Shaping a minibinder against a Chloroflexota ester cyclase

A tryptophan on a helix, with a glutamate as its next neighbour, is the landmark of our site on an ester cyclase from Chloroflexota. It offers a broad aromatic face right beside a negative charge, and the binder that meets it is a helical miniprotein of 79 residues.

The target sequence is: MKAERTRKEDSMQDDARKALACLASEAINTKDLTLLDAHPGFWETRQVFPYLFIGFPDIQDTVEQQTCDGEWVTTRTTMRGTHTGPFMGLAASGKAVTMMTISLDQIIDGKVVEHFGMADWASALSMIGLIPPAPSDPKK

The starting binder is: MSADEYLQIMIDYAREGDVEALAELAKEIIETLREDGMDPEKLKHAERKYEAAKTYGAPIALIIFLLASLKTVREENEQ

Here is the predicted structure of the unmutated complex.
Amino acid sequence: MKAERTRKEDSMQDDARKALACLASEAINTKDLTLLDAHPGFWETRQVFPYLFIGFPDIQDTVEQQTCDGEWVTTRTTMRGTHTGPFMGLAASGKAVTMMTISLDQIIDGKVVEHFGMADWASALSMIGLIPPAPSDPKK
Amino acid sequence: MSADEYLQIMIDYAREGDVEALAELAKEIIETLREDGMDPEKLKHAERKYEAAKTYGAPIALIIFLLASLKTVREENEQ
């Protein structure tokens, strides 16, 4: 009875939180950083994305998987783009990149208040030719 | 030291596979951000990521975020 209504409300809240955790991917795909304005957890993201969009103007992000536990959402994505512009002082290489991201978002009162994101930049830098790919013996 | 110089140092260490040097570089950039007056709450966020990222391969991703912060903080200080 009351527990069933609470579970239905929790499932709807989980879906709403998952949607909010997708805002960074939506900002990438639309090139619209204003989607992040109301969400203080994205402050770091707002600093990086302008450089990302200049370096990789065709960058696209696919949400692969999400899990939700209360106010916390984990999101795994795949970013794909081509290094056709300068990136943080690095001249364009013309090479395609694919990199996975994993992020953990805390949603409180309809706002993303914390965002902990990691992208596999080591793979991306290897794909653009700046560092070697991971060897079979990484300790050489 | 400029963000571009830090990026080049990061690439050099990554080419050598020197994970300890990459971690030390991230720590140095965090201290530079502190000296440049980065917001203390944002700095705590960076420090939490540094503690989590001490294991293999994580320092490169963190350094990219730190360099974006360094560029941002210095642009704000110029205004």
């Amino acid at each position: 009875m009351k527990a069933e209504r609470t579970r239905k409300e929790d499932s709807m809240q989980d879906d709403a939180r998952k949607a909010l955790a997708c805002l960074a991917s939506e900002a990438i795909n639309t090139k619209d950083l204003t989607l992040l304005d109301a969400h203080p957890g994205f402050w770091e993201t707002r600093q990086v994305f302008p450089y990302l969009f200049i370096g990789f103007p065709d960058i696209q992000d696919t949400v692969e998987q999400q899990t939700c536990d209360g106010e916390w959402v984990t999101t795994r994505t795949t970013m794909r783009g081509t290094h056709t512009g300068p990136f943080m002082g690095l001249a364009a290489s013309g090479k395609a990149v694919t990199m996975m991201t994993i992020s953990l978002d805390q949603i409180i009162d309809g706002k993303v208040v914390e965002h902990f994101g990691m992208a596999d930049w080591a793979s991306a830098l290897s794909m653009i030719g700046l560092i070697p790919p991971a060897p079979s013996d990484p300790k050489k | 030291m400029s963000a571009d110089e830090y990026l080049q140092i990061m690439i050099d260490y990554a080419r050598e596979g020197d994970v300890e040097a990459l971690a030390e570089l991230a720590k140095e950039i965090i201290e530079t951000l502190r000296e440049d007056g980065m917001d203390p709450e944002k700095l705590k966020h960076a420090e939490r990521k540094y503690e989590a990222a001490k294991t293999y391969g994580a320092p490169i991703a963190l350094i990219i975020f730190l360099l974006a912060s360094l560029k941002t903080v210095r642009e704000e200080n110029e205004q």

Every structure and verdict here comes from a computed prediction of the interface, untested by experiment.

At the start, the binder's Met38, Lys42 and His45 gather around that tryptophan, Trp43, while its Lys49 forms a salt bridge with the neighbouring Glu44. Binder helix 4 lies across the target's Gln47, Val48, Tyr51, Phe87 and Trp121, and helix 1 meets target loops around Met88 and Leu130. Each variant is made from the running best, initially this design, and judged against it.

We begin with Ala46Leu, Phe65Asp and Ala68Val, which together are predicted to bind better. On helix 3, Leu46 reaches the target's Trp43, where alanine had no steady contact. On helix 4, Val68 keeps the target's Gln47, Val48 and Tyr51 and adds Met88. Asp65, however, gives up phenylalanine's packing and puts a negative charge near the target's Glu44. The added hydrophobic contact may outweigh that repulsion, though we cannot separate the effects. All three replacements enter the running best.

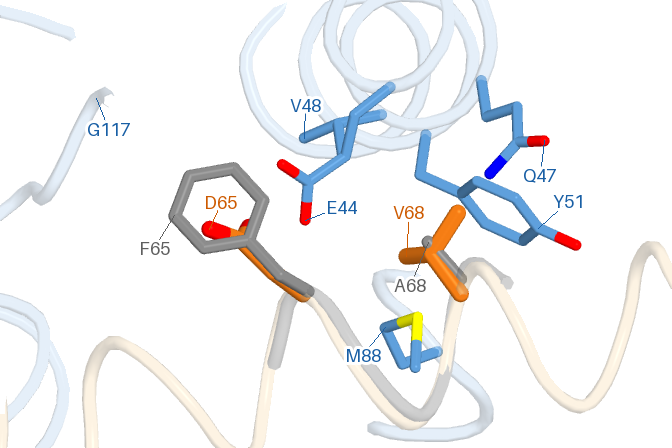
Ala68Val and Phe65Asp near the target's Glu44, Gln47, Val48, Tyr51 and Met88, with old side chains gray, new ones orange and target residues blue. These views use one predicted model apiece and draw its polar contacts as dashes; only those that persist from model to model count as bonds in the text.

Ile64Lys, Leu67Phe and Thr72Ser, all on helix 4, give a variant that is far inferior by the score. Phe67 gains packing against the target's Tyr51 and Met88, and Ser72 trades packing for a hydrogen bond to its Gln47. Lys64 leaves the target's Phe87 and lies among Val48, Met88 and Trp121, greasy surroundings that probably suit a charge poorly. The binder's Leu7, Ala14 and Leu46 lose contacts too.

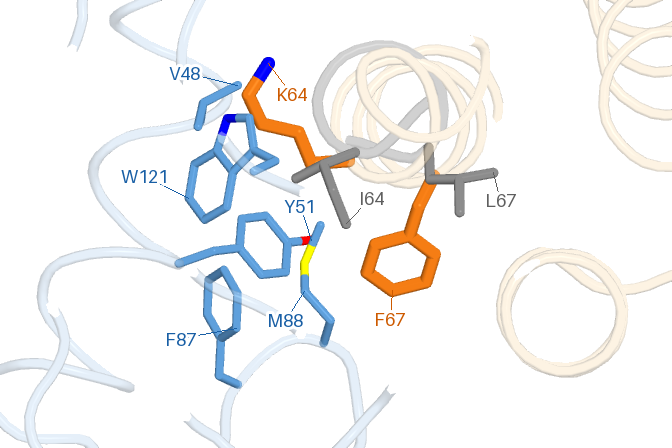
Ile64Lys and Leu67Phe with the target's Val48, Tyr51, Phe87, Met88 and Trp121.

Asp65Gln, on its own, is expected to reduce affinity. Glutamine removes the like charge beside the target's Glu44 and packs against that residue, while the binder's His45 gains a hydrogen bond to it. These changes look helpful, so the contacts do not explain the result. Asp65 stays.

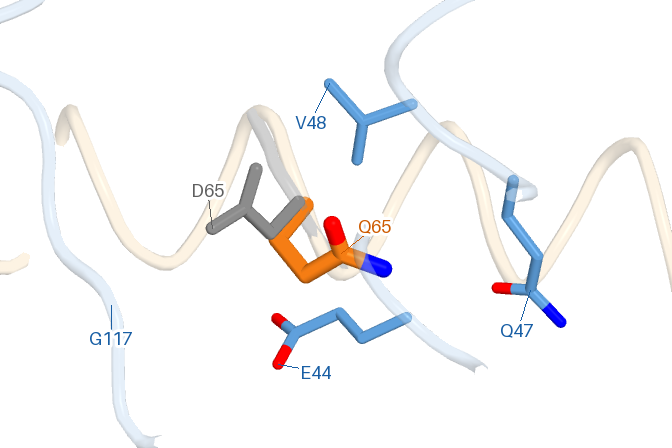
Asp65Gln beside the target's Glu44, Gln47, Val48 and Gly117.

With Ala53Lys, on helix 3, the design is predicted to bind much worse. Alanine only grazes the target's Met118, and lysine finds no lasting partner. Contacts appear elsewhere, including one from the binder's Tyr56 to the target's Ala134. Perhaps the long, charged side chain shifts how the binder sits, but the size of the loss is not clear from the contacts.

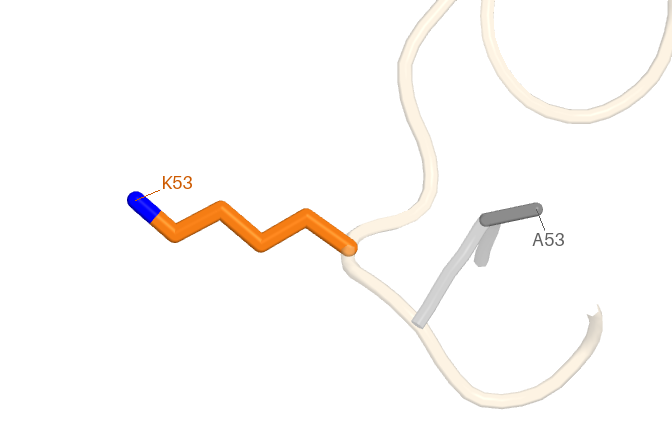
Ala53Lys, with the old binder laid onto the new pose and no target residue near enough to draw.

Ala58Phe, in the loop before helix 4, is superior by the score and joins the running best. Both side chains merely brush the target's Met118 in this comparison. An aromatic ring is a reasonable partner for methionine, but although the gain belongs to this single replacement, no new contact accounts for it.

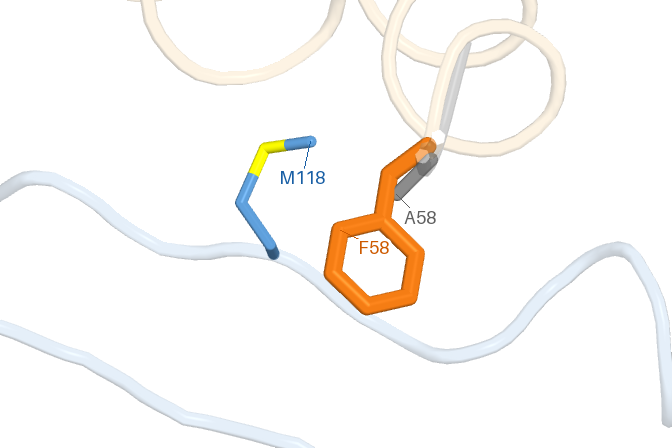
Ala58Phe next to the target's Met118.

Now take Asp4Glu, Leu7Met and Lys49Arg, a combination expected to enhance affinity. On helix 1, the longer Glu4 settles against the target's Gly89, and Met7 keeps leucine's contacts with Met88 and Leu90. Nearby, the binder's Ile11 picks up the target's Leu90 and Leu130. On helix 3, Arg49 preserves lysine's links to the target: the Glu44 salt bridge, packing on Phe116 and a hydrogen bond to the Gly117 backbone. It also packs against Glu44. A snugger fit may offset the loss of a hydrogen bond from the binder's His45 to the target's His115 backbone. All three carry forward, with no way to apportion the credit.

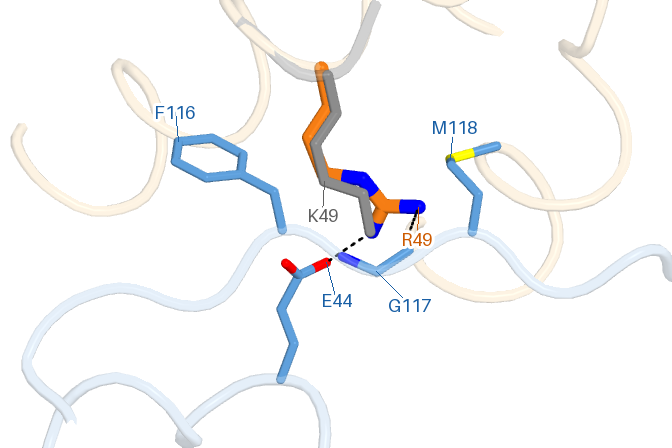
Lys49Arg among the target's Glu44, Phe116, Gly117 and Met118.

For Arg15Lys, Ala61Asn and Thr72Leu, the prediction is much worse binding. On helix 1, Lys15 still touches the target's Ile131 and Pro132 but lacks arginine's hydrogen bond to the Leu130 backbone. On helix 4, Asn61 presses a polar amide against the target's Met118 and Trp121, which alanine hardly reached, while Leu72 keeps the contact with Gln47. Either the missing bond or crowding at position 61 could be responsible.

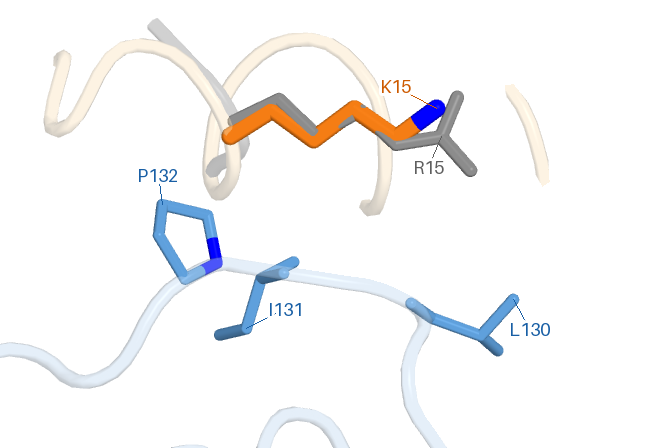
Arg15Lys alongside the target's Leu130, Ile131 and Pro132.

The variant carrying Met7His, Arg15Pro and Asp65Lys is far inferior by the score. It cannot be placed reliably on the target, so we have no new contacts to read. On general grounds, histidine is a more polar partner for the target's Met88 and Leu90, and proline can disturb a helix and cannot supply arginine's hydrogen bond. We learn nothing separate about a positive charge at position 65.

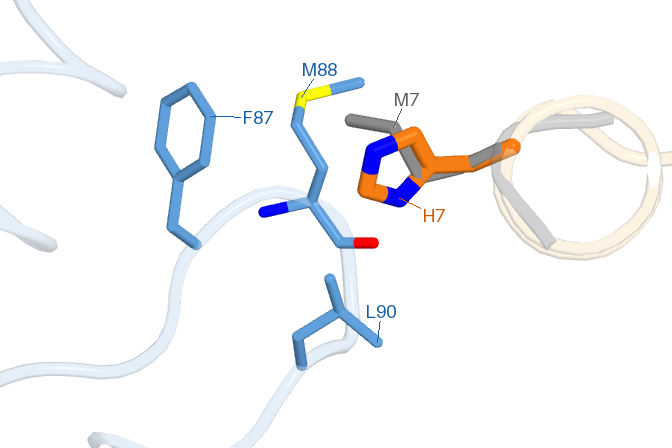
Met7His with the target's Phe87, Met88 and Leu90.

Ala14Gly leaves predicted binding about the same. Removing this methyl group from helix 1 reduces packing on the target's Ile131 to a glancing touch, while the binder's His45 regains its bond to the target's His115 backbone. The methyl seems dispensable, but the running best keeps alanine.

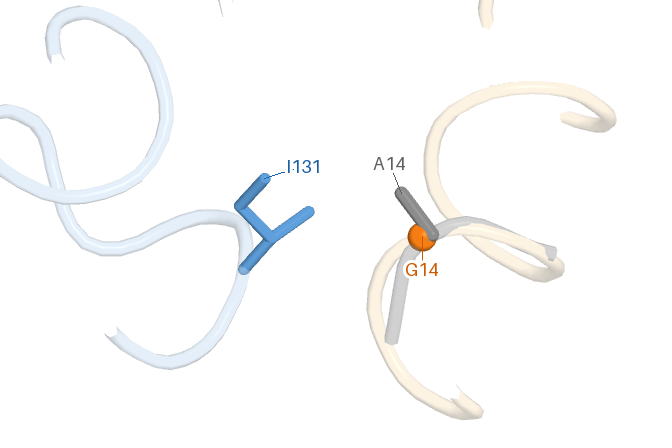
Ala14Gly beside the target's Ile131.

Together, Lys42Tyr, Ile64Phe and Asp65Pro are expected to reduce affinity sharply. Tyr42 still lies on the target's Trp43, and Phe64 on its Phe87 and Trp121. Pro65 touches the target's Glu44, but the network there frays: the binder's His45 loses its hydrogen bond to Glu44, and Arg49 loses both its packing on Glu44 and its bond to the target's Gly117. A proline inside helix 4 is a plausible cause, though it is not tested alone.

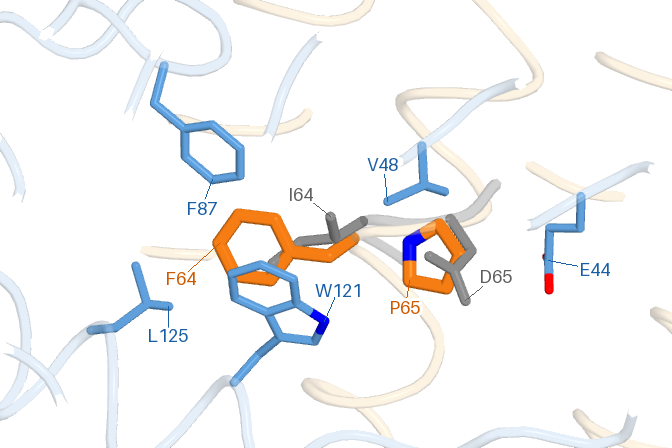
Ile64Phe and Asp65Pro facing the target's Glu44, Val48, Phe87, Trp121 and Leu125.

The single replacement His45Asn, on helix 3, is predicted to bind worse. Histidine rests against the target's Trp43 and Phe116 while hydrogen bonding to Glu44 and Glu114, and asparagine retains only Trp43. The binder's Arg48 also loses its salt bridge to the target's Glu114, and Arg49 its bond to the Gly117 backbone. I infer that a ring able both to pack and to hydrogen bond helps organize this mixed aromatic and acidic patch.

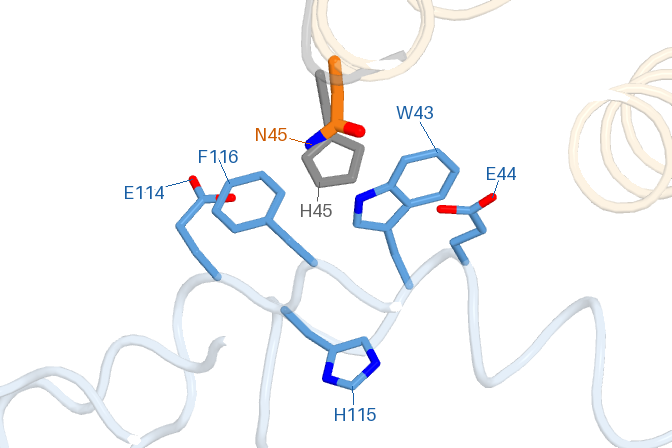
His45Asn among the target's Trp43, Glu44, Glu114, His115 and Phe116.

Glu4Arg, Met7Tyr and Arg15Tyr, all on helix 1, make the design far inferior by the score. No trustworthy bound arrangement emerges, so contacts cannot tell us why. The replacements reverse a charge by the target's Gly89 and put rigid rings where flexible side chains met its loops, and any of these might spoil the fit.

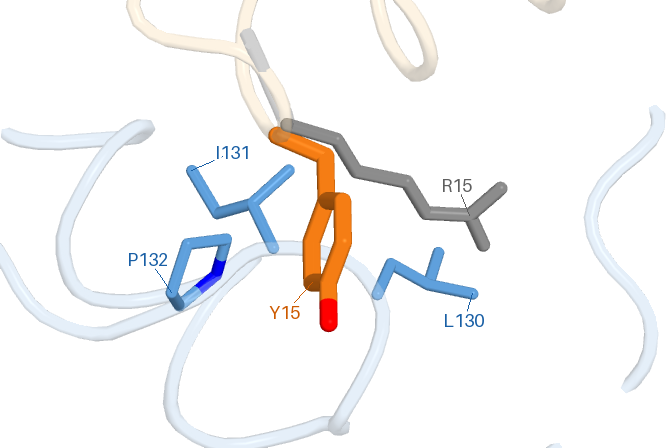
Arg15Tyr near the target's Leu130, Ile131 and Pro132, with the variant laid onto the earlier design's pose.

Next come Lys42Arg, Phe58Trp and Ala61Thr, with a large expected reduction in affinity. Arg42 stays on the target's Trp43. Phe58 does pack against the target's Met118 in the current running best, and the bulkier Trp58 loses that contact. Thr61 packs on the target's Ala119 and Trp121 and hydrogen bonds to the Ala119 backbone. That bond does not rescue the variant, perhaps because of the lost loop contact or a lack of room at position 61.

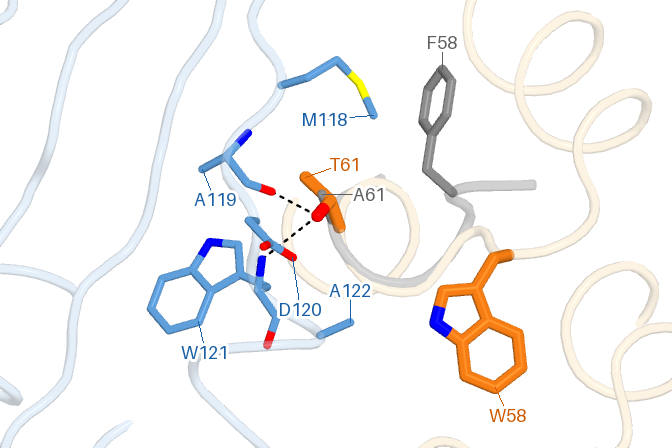
Ala61Thr and Phe58Trp along the target's stretch from Met118 to Ala122.

A variant with Lys42Leu, Ala61Arg and Ile64Val is predicted to bind much worse. Leu42 and the smaller Val64 keep their predecessors' target partners, whereas Arg61 brings a long, charged side chain against the target's Met118 and Ala119. Asparagine, threonine and arginine here have each accompanied a large loss, which suggests a need for something small, although each came with other replacements.

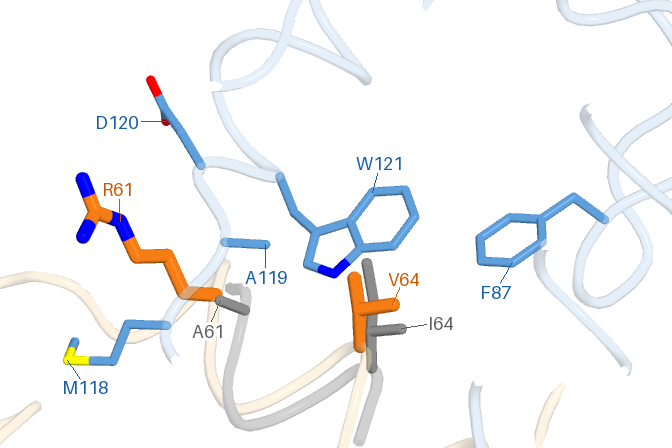
Ala61Arg and Ile64Val with the target's Phe87, Met118, Ala119 and Trp121.

Val19Trp, on helix 2, is inferior by the score. Neither side chain holds a steady contact with the target, and the only addition is packing between the binder's Ala61 and the target's Trp121. The interface leaves this unexplained, though a large ring could disturb the binder's own fold.

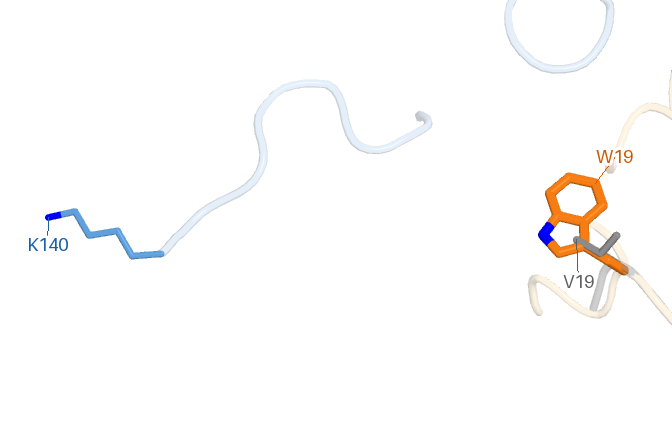
Val19Trp shown with the target's Lys140.

Combining Ala3Leu, Met38Phe and Lys42Arg is expected to reduce affinity. Phe38, in a loop, and Arg42 both remain on the target's Trp43. Leu3, on helix 1, makes fuller contact with the target's Met88, while the binder's Lys71 loses its own contact there. One contact may simply displace another, but no single cause is evident.

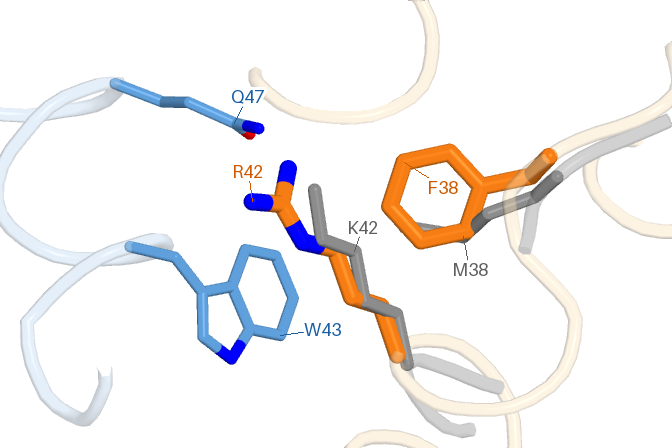
Lys42Arg and Met38Phe beside the target's Trp43 and Gln47.

The best design overall therefore carries Asp4Glu, Leu7Met, Ala46Leu, Lys49Arg, Ala58Phe, Phe65Asp and Ala68Val. It is predicted to bind far better than the start, and its interface is modelled with confidence.

Its sequence is: MSAEEYMQIMIDYAREGDVEALAELAKEIIETLREDGMDPEKLKHLERRYEAAKTYGFPIALIIDLLVSLKTVREENEQ

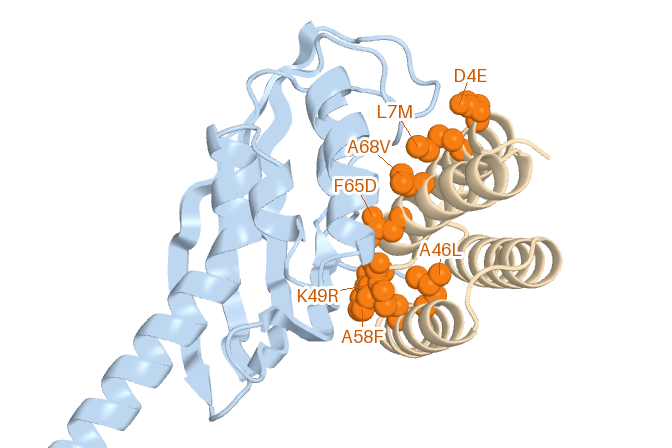
The whole final complex, with the target pale blue, the binder pale orange and side chains that differ from the start as orange spheres.

So what does this target want? Around its Trp43, the predictions favor nonpolar packing from the binder's Met38, Leu46 and the long chain of Lys42. Facing the target's Glu44, Glu114 and Phe116, they favor histidine at binder position 45, supported by arginines at 48 and 49. Along helix 4, they favor moderate hydrophobic side chains, Ile64 against the target's Phe87 and Trp121 and Val68 against its Val48, Tyr51 and Met88, with Phe58 in the preceding loop near the target's Met118. On helix 1, the favored arrangement has Met7 and Ile11 covering hydrophobic target loops, and Arg15 bonding to the target's Leu130 backbone.

The predictions argue against lysine at binder position 53, tryptophan at 19 and asparagine at 45, and they prefer aspartate to glutamine at 65 despite the neighbouring charge. Less certainly, since these replacements come in groups, they also discourage enlarging Ala61, replacing Arg15 or Ile64, and putting proline into the contact helices.